Substitutions in a minibinder against ImmR

The starting design is a helical minibinder of 93 residues, set against the HTH-type transcriptional regulator ImmR from Urbifossiella limnaea, or possibly one domain of it. All structures and binding outcomes here are computed predictions, not laboratory measurements.

Target sequence: MVIVAKRKIRLWSGARLRTLREGAGYTQAELAAAVGIYPHEVSNYERGKTEPSFSVLVRIAEALRVSLSDFAPTGDGRIDEGGE

Starting design: SSKSLKELIEEKKKDWEEITKYIEKKLGKRAEEPIKELNKILDKVAKGEISSEEEVEEAAERGLEILIKHFDEAIAAILLMFFLRYLRALAEQ

On the binder's first helix, D15, E18, I19 and Y22 gather around target F54, and D15 hydrogen-bonds to its backbone. On the third, E61 and L64 rest against target V4. From the fourth, L80, M81 and L84 cover a hydrophobic patch that includes target I9, L11 and W12, while F82 lies against target S53, F54 and L57. Binder R85 forms a salt bridge with target E51 and a hydrogen bond to the backbone of target P52.

Each variant is built on and compared with the template, the best design so far. Substitutions always refer to the binder.

1. Is the D72->Y/F82->W variant a weaker or stronger partner for the target? Prediction: weaker, it appears. Binder W82 keeps target S53 and F54 but loses L57, and R85 gives up its hydrogen bond to target P52. The larger indole may fit this site poorly. Loop position 72 has no lasting contact with either side chain, though its share cannot be separated. The starting design remains the template.

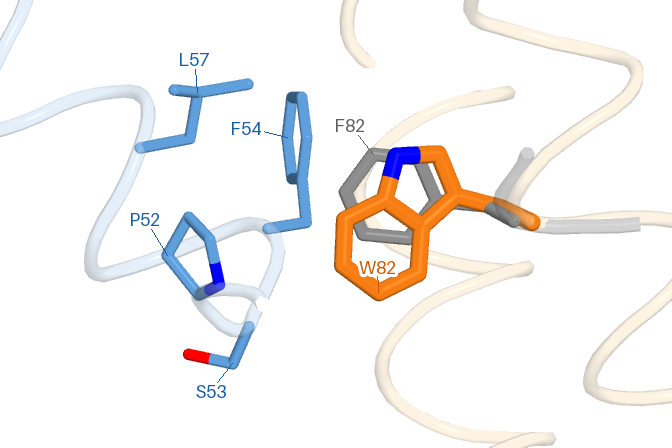
F82->W is shown beside target P52, S53, F54 and L57, with the old side chain gray, the new one orange and the target's residues blue. Throughout, dashed lines are the polar contacts of just the one model drawn; only those that persist from model to model count as bonds in the text.

2. Is the effect of E18->R/R88->K on affinity enhancing, neutral or detrimental? Prediction: strongly detrimental. In the template, E18 leans on target F54 and R88 just grazes target V2. The variant cannot be placed reliably, so there are no new contacts to read. The charge reversal at 18 is the larger chemical change, but either substitution could be responsible, and neither is kept.

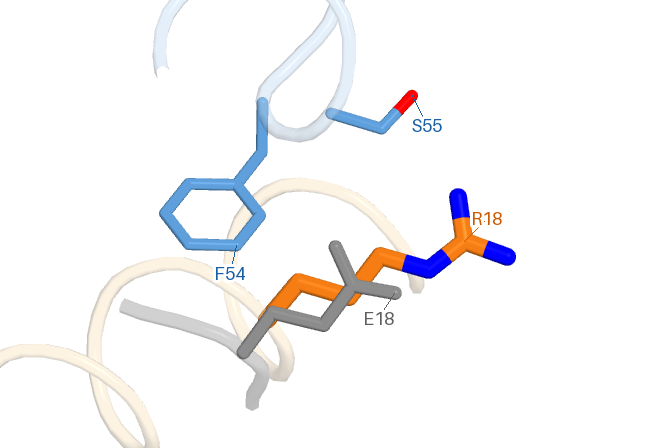
E18->R is shown with target F54 and S55.

3. True or false: the A74->P/F82->Y variant binds less tightly than the template. Prediction: false, it binds more tightly. Binder Y82 retains phenylalanine's contacts with target S53, F54 and L57 and adds a hydrogen bond to the backbone of target P52, as a hydroxyl on the same ring allows. P74 settles against target S69, which alanine only brushed, and proline can suit the beginning of a helix. Either may help, and the pair enters the template.

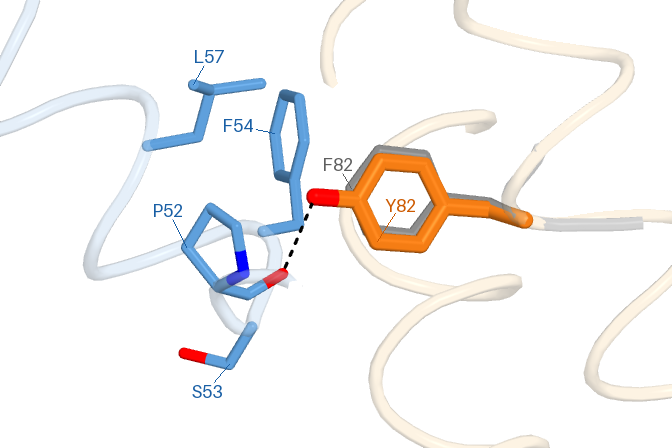
F82->Y appears among target P52, S53, F54 and L57.

4. Would I68->D/M81->R be a step backward for this binder? Prediction: yes, binding worsens sharply. No dependable bound arrangement emerges. Binder M81 had lain against target L11, W12 and E51, and a charged arginine probably suits that largely nonpolar surface poorly, even with a glutamate nearby. I68 has no consistent target contact, but aspartate there could unsettle the binder's own helix. The template stays.

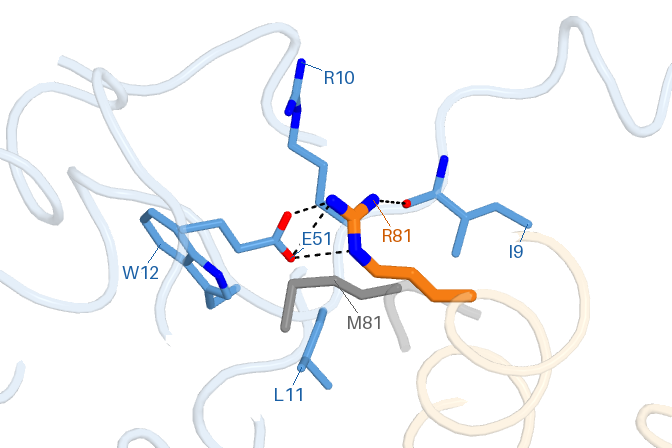
M81->R is drawn with target I9, L11, W12 and E51.

5. Does binding survive Y22->W/E73->R intact? Prediction: yes, and it improves. Binder W22 meets target F54 and L68 just as tyrosine did, plausibly covering them with a broader ring. R73 rests against target I79, which glutamate scarcely reached. The gain cannot be assigned to one of them, and both are carried forward.

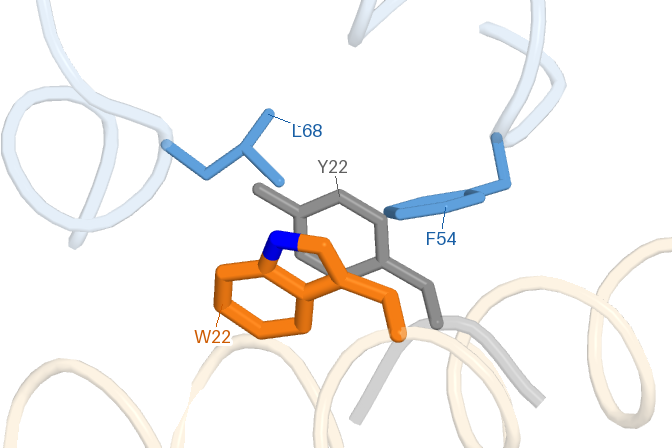
Y22->W is shown against target F54 and L68.

6. Does I68->F/P74->T make a weaker or stronger partner? Prediction: weaker, it appears. Binder P74 touched both target S69 and A72, whereas threonine holds only A72. F68 lacks even isoleucine's faint contact with target I79. Elsewhere, binder I78 gains target L68 and M81 loses target E51. Proline's compact ring may fit better at 74, although the change at 68 could also matter. Both substitutions are dropped.

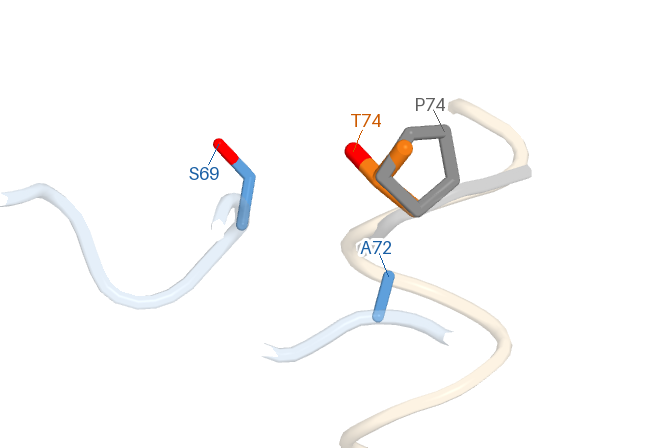
P74->T appears beside target S69 and A72.

7. How should I19->D/R85->F be classified: enhancing, neutral or detrimental? Prediction: detrimental, by a wide margin. The variant finds no convincing position on the target. Aspartate puts a charge where I19 met the ring of target F54, and phenylalanine cannot supply the side-chain hydrogen bond that R85 can offer the backbone of target P52. Either mismatch might be enough, and the template is unchanged.

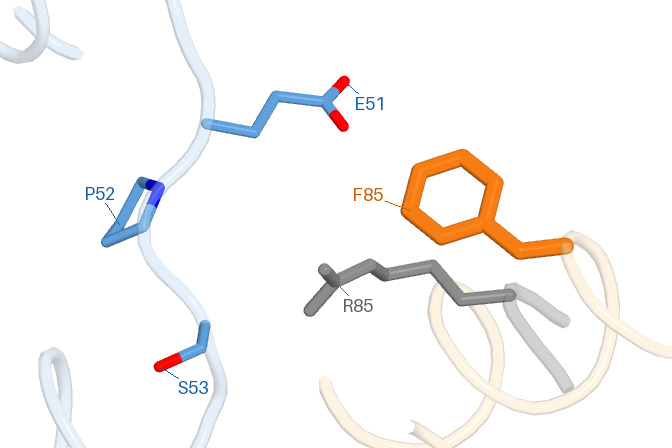
R85->F is drawn with target E51, P52 and S53.

8. True or false: E18->V/R88->Y binds less tightly than the template. Prediction: true, far less tightly. Binder E18 had touched target F54, and R88 had skimmed target V2, I3 and V4. The variant's placement is too uncertain to interpret. These positions have now fared badly together twice, with quite different replacements, yet their modest contacts do not explain why. Both keep their original residues.

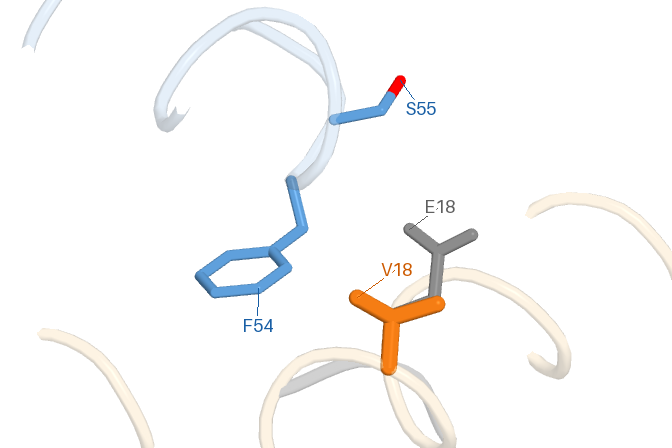
E18->V is shown near target F54 and S55, with the variant laid onto the earlier design's pose.

9. Would A77->E/L80->E be a step backward? Prediction: yes, a long one. Binder E80 exchanges leucine's hydrophobic contacts with target I9 and L11 for a salt bridge to target R7, while E77 only skims target A72, P73 and T74. The binder shifts, and M81 loses target W12 and E51. The new ion pair apparently cannot repay the cost of bringing acidic groups to a nonpolar surface. The variant is set aside.

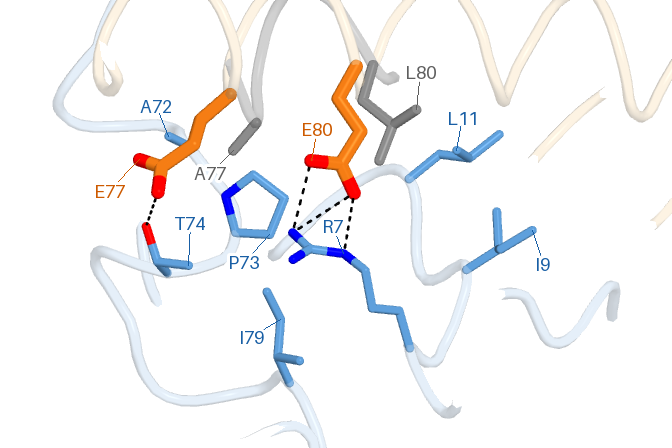
A77->E/L80->E is shown with target R7, I9, L11, A72 and P73.

10. Does binding come through D15->N/L84->M intact? Prediction: no, it weakens greatly. Both changes look conservative, yet no trustworthy complex results. Binder D15 had sat against target S53 and F54 and hydrogen-bonded to the F54 backbone, while L84 touched target L11. A carboxylate near the beginning of a target helix can accept a backbone hydrogen bond especially well, so asparagine may be a poor stand-in. That is an inference, since 84 changes too. The template holds.

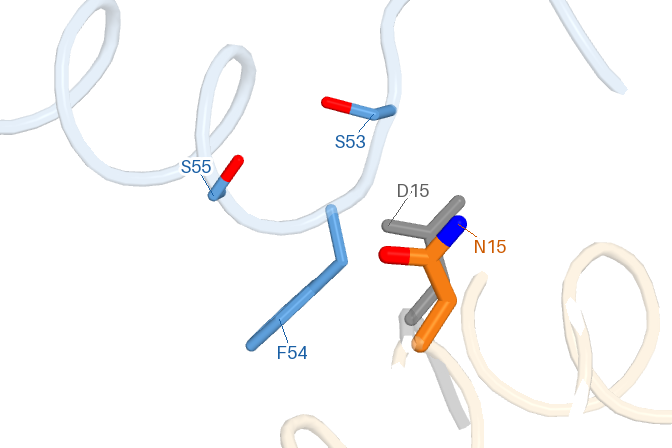
D15->N appears beside target S53, F54 and S55.

11. Is I19->L/Y82->L a weaker or stronger partner? Prediction: much weaker, it appears. The binding mode becomes uncertain. In the template, Y82 hydrogen-bonds to the backbone of target P52 and S53 and lies against target F54 and L57. Leucine has neither the hydroxyl nor the flat ring for that job. Reshaping binder I19, which also meets target F54, may add to the loss. Neither change is retained.

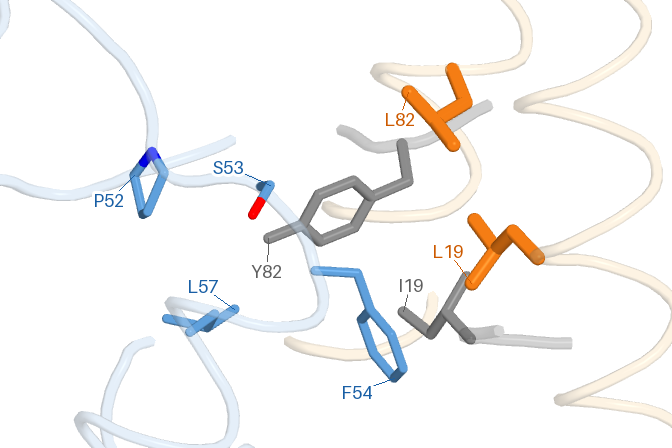
Y82->L and I19->L are drawn with target P52, S53, F54 and L57.

12. Is I19->A/A77->L enhancing, neutral or detrimental for affinity? Prediction: enhancing. Binder L77 reaches target P73, which alanine hardly touched, and I75 gains target S69. A19 still meets target F54 despite its size, while D15 and E18 stop leaning on that residue. Leucine may fill a nonpolar gap, and alanine may give F54 room, but their effects are not separated. This variant becomes the template.

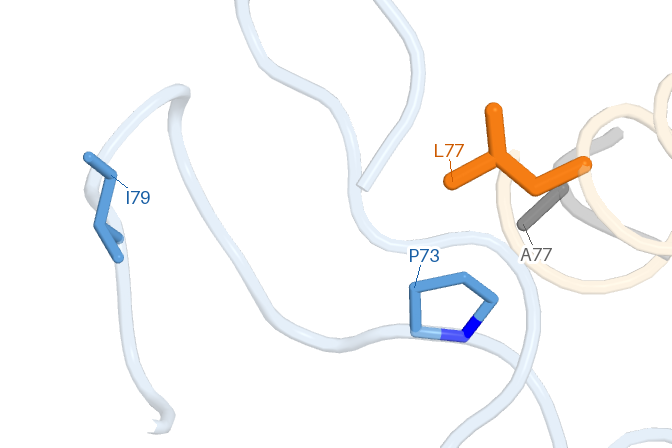
A77->L is shown with target P73 and I79.

13. True or false: I75->L/L80->M binds less tightly than the template. Prediction: false, binding is roughly equal. Binder M80 takes over leucine's contact with target L11, as a similarly nonpolar side chain might. L75 draws back from target S69, while binder L84 picks up target V2. These small changes may offset one another, and the template stays.

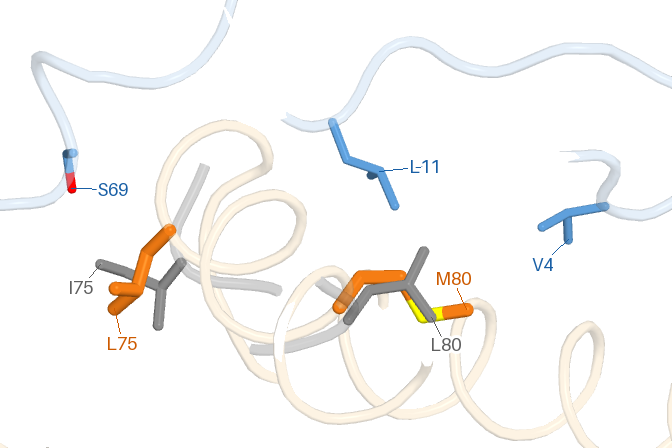
L80->M and I75->L appear with target V4, L11 and S69.

14. Would E57->D/L80->M set the binder back? Prediction: no, more like standing still. Binder E57 only fringes target I3 and A5, and the shorter aspartate keeps just a light touch on A5. M80 again meets target L11. Two neutral results with different partners suggest that methionine can replace leucine at 80, though neither variant is adopted.

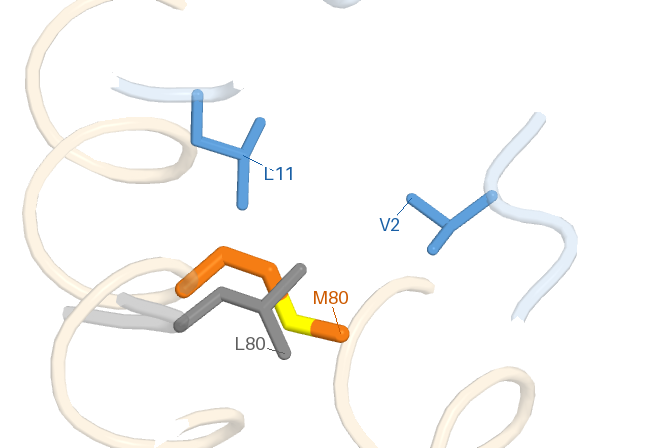
L80->M is drawn with target V2 and L11.

15. Does binding survive E65->D/Y82->A intact? Prediction: no, it weakens severely. Binder A82 loses all of tyrosine's hydrogen bonds and ring contacts, and L77, I78 and M81 let go of target P73, A72 and W12, respectively. Added contacts from binder D15 and E18 around target F54 and S55 do not compensate. Position 65 goes from no regular contact to grazing target R7, so removing the ring is the likelier cause. The template keeps both residues.

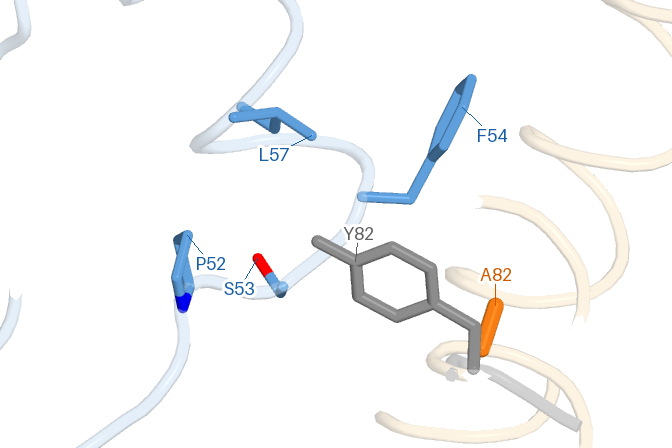
Y82->A is shown among target P52, S53, F54 and L57.

16. Is I75->A/I78->V a weaker or stronger partner? Prediction: weaker, it appears. Binder A75 scarcely reaches target S69, and V78 keeps target A72 but loses L68. D15 and E18 return to target F54 without making up the difference. Shortening both side chains probably leaves this stretch of interface underfilled, and both isoleucines stay.

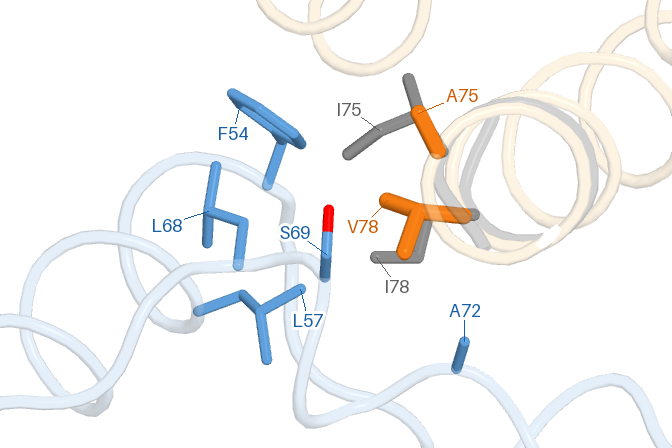
I78->V and I75->A are drawn with target F54, L57, L68, S69 and A72.

17. Does R73->L/L84->R count as enhancing, neutral or detrimental? Prediction: neutral. Binder R73 has no persistent contact in this template, and leucine finds target E81. L84 only brushed target V2, V4 and L11, whereas arginine lies along V2 and hydrogen-bonds to the backbone of target M1. Binder E61 loses a contact with target A5. Position 84 seems peripheral enough to accept a charge, but the template is retained.

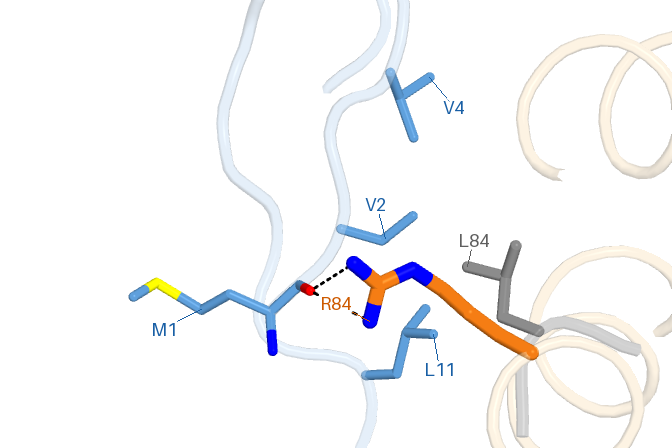
L84->R appears with target M1, V2, V4 and L11.

The best design overall is variant 12, which carries I19->A/Y22->W/E73->R/A74->P/A77->L/F82->Y. It is predicted to bind far better than the starting design, with a confidently modelled interface.

Final design: SSKSLKELIEEKKKDWEEATKWIEKKLGKRAEEPIKELNKILDKVAKGEISSEEEVEEAAERGLEILIKHFDRPIALILLMYFLRYLRALAEQ

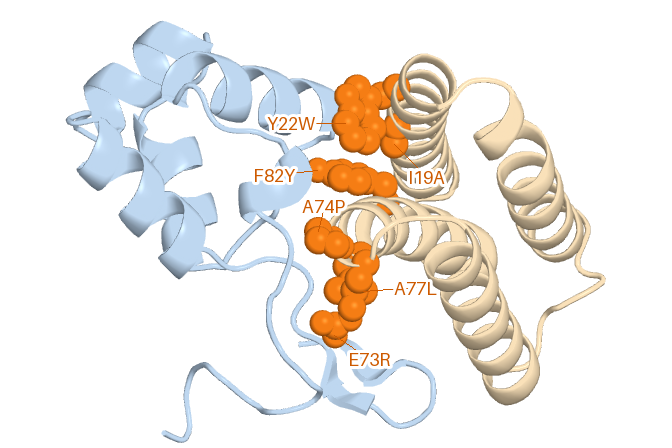
The whole final complex shows the target in pale blue and the binder in pale orange, with side chains that differ from the start as orange spheres.

What does this target want from a binder? Around target F54, the predictions favor tyrosine at binder position 82, combining ring contact with hydrogen bonds to the backbone of target P52 and S53. They favor tryptophan at 22 and a small alanine at 19, with D15 and R85 kept for their backbone hydrogen bonds.

Along the fourth helix, they favor nonpolar side chains: P74, I75, L77 and I78 against target L68, S69, A72 and P73, leucine or methionine at 80 against target L11, and M81 against target L11 and W12. Binder E61 and L64 hold the target strand around V4 and A5, though neither was varied.

The predictions disfavor charges at 19, 77, 80 and 81, tryptophan or a nonaromatic residue at 82, shortening 75 and 78 together, and replacing E18 and R88 together. Every substitution came in a pair, so these preferences for single positions remain inferences.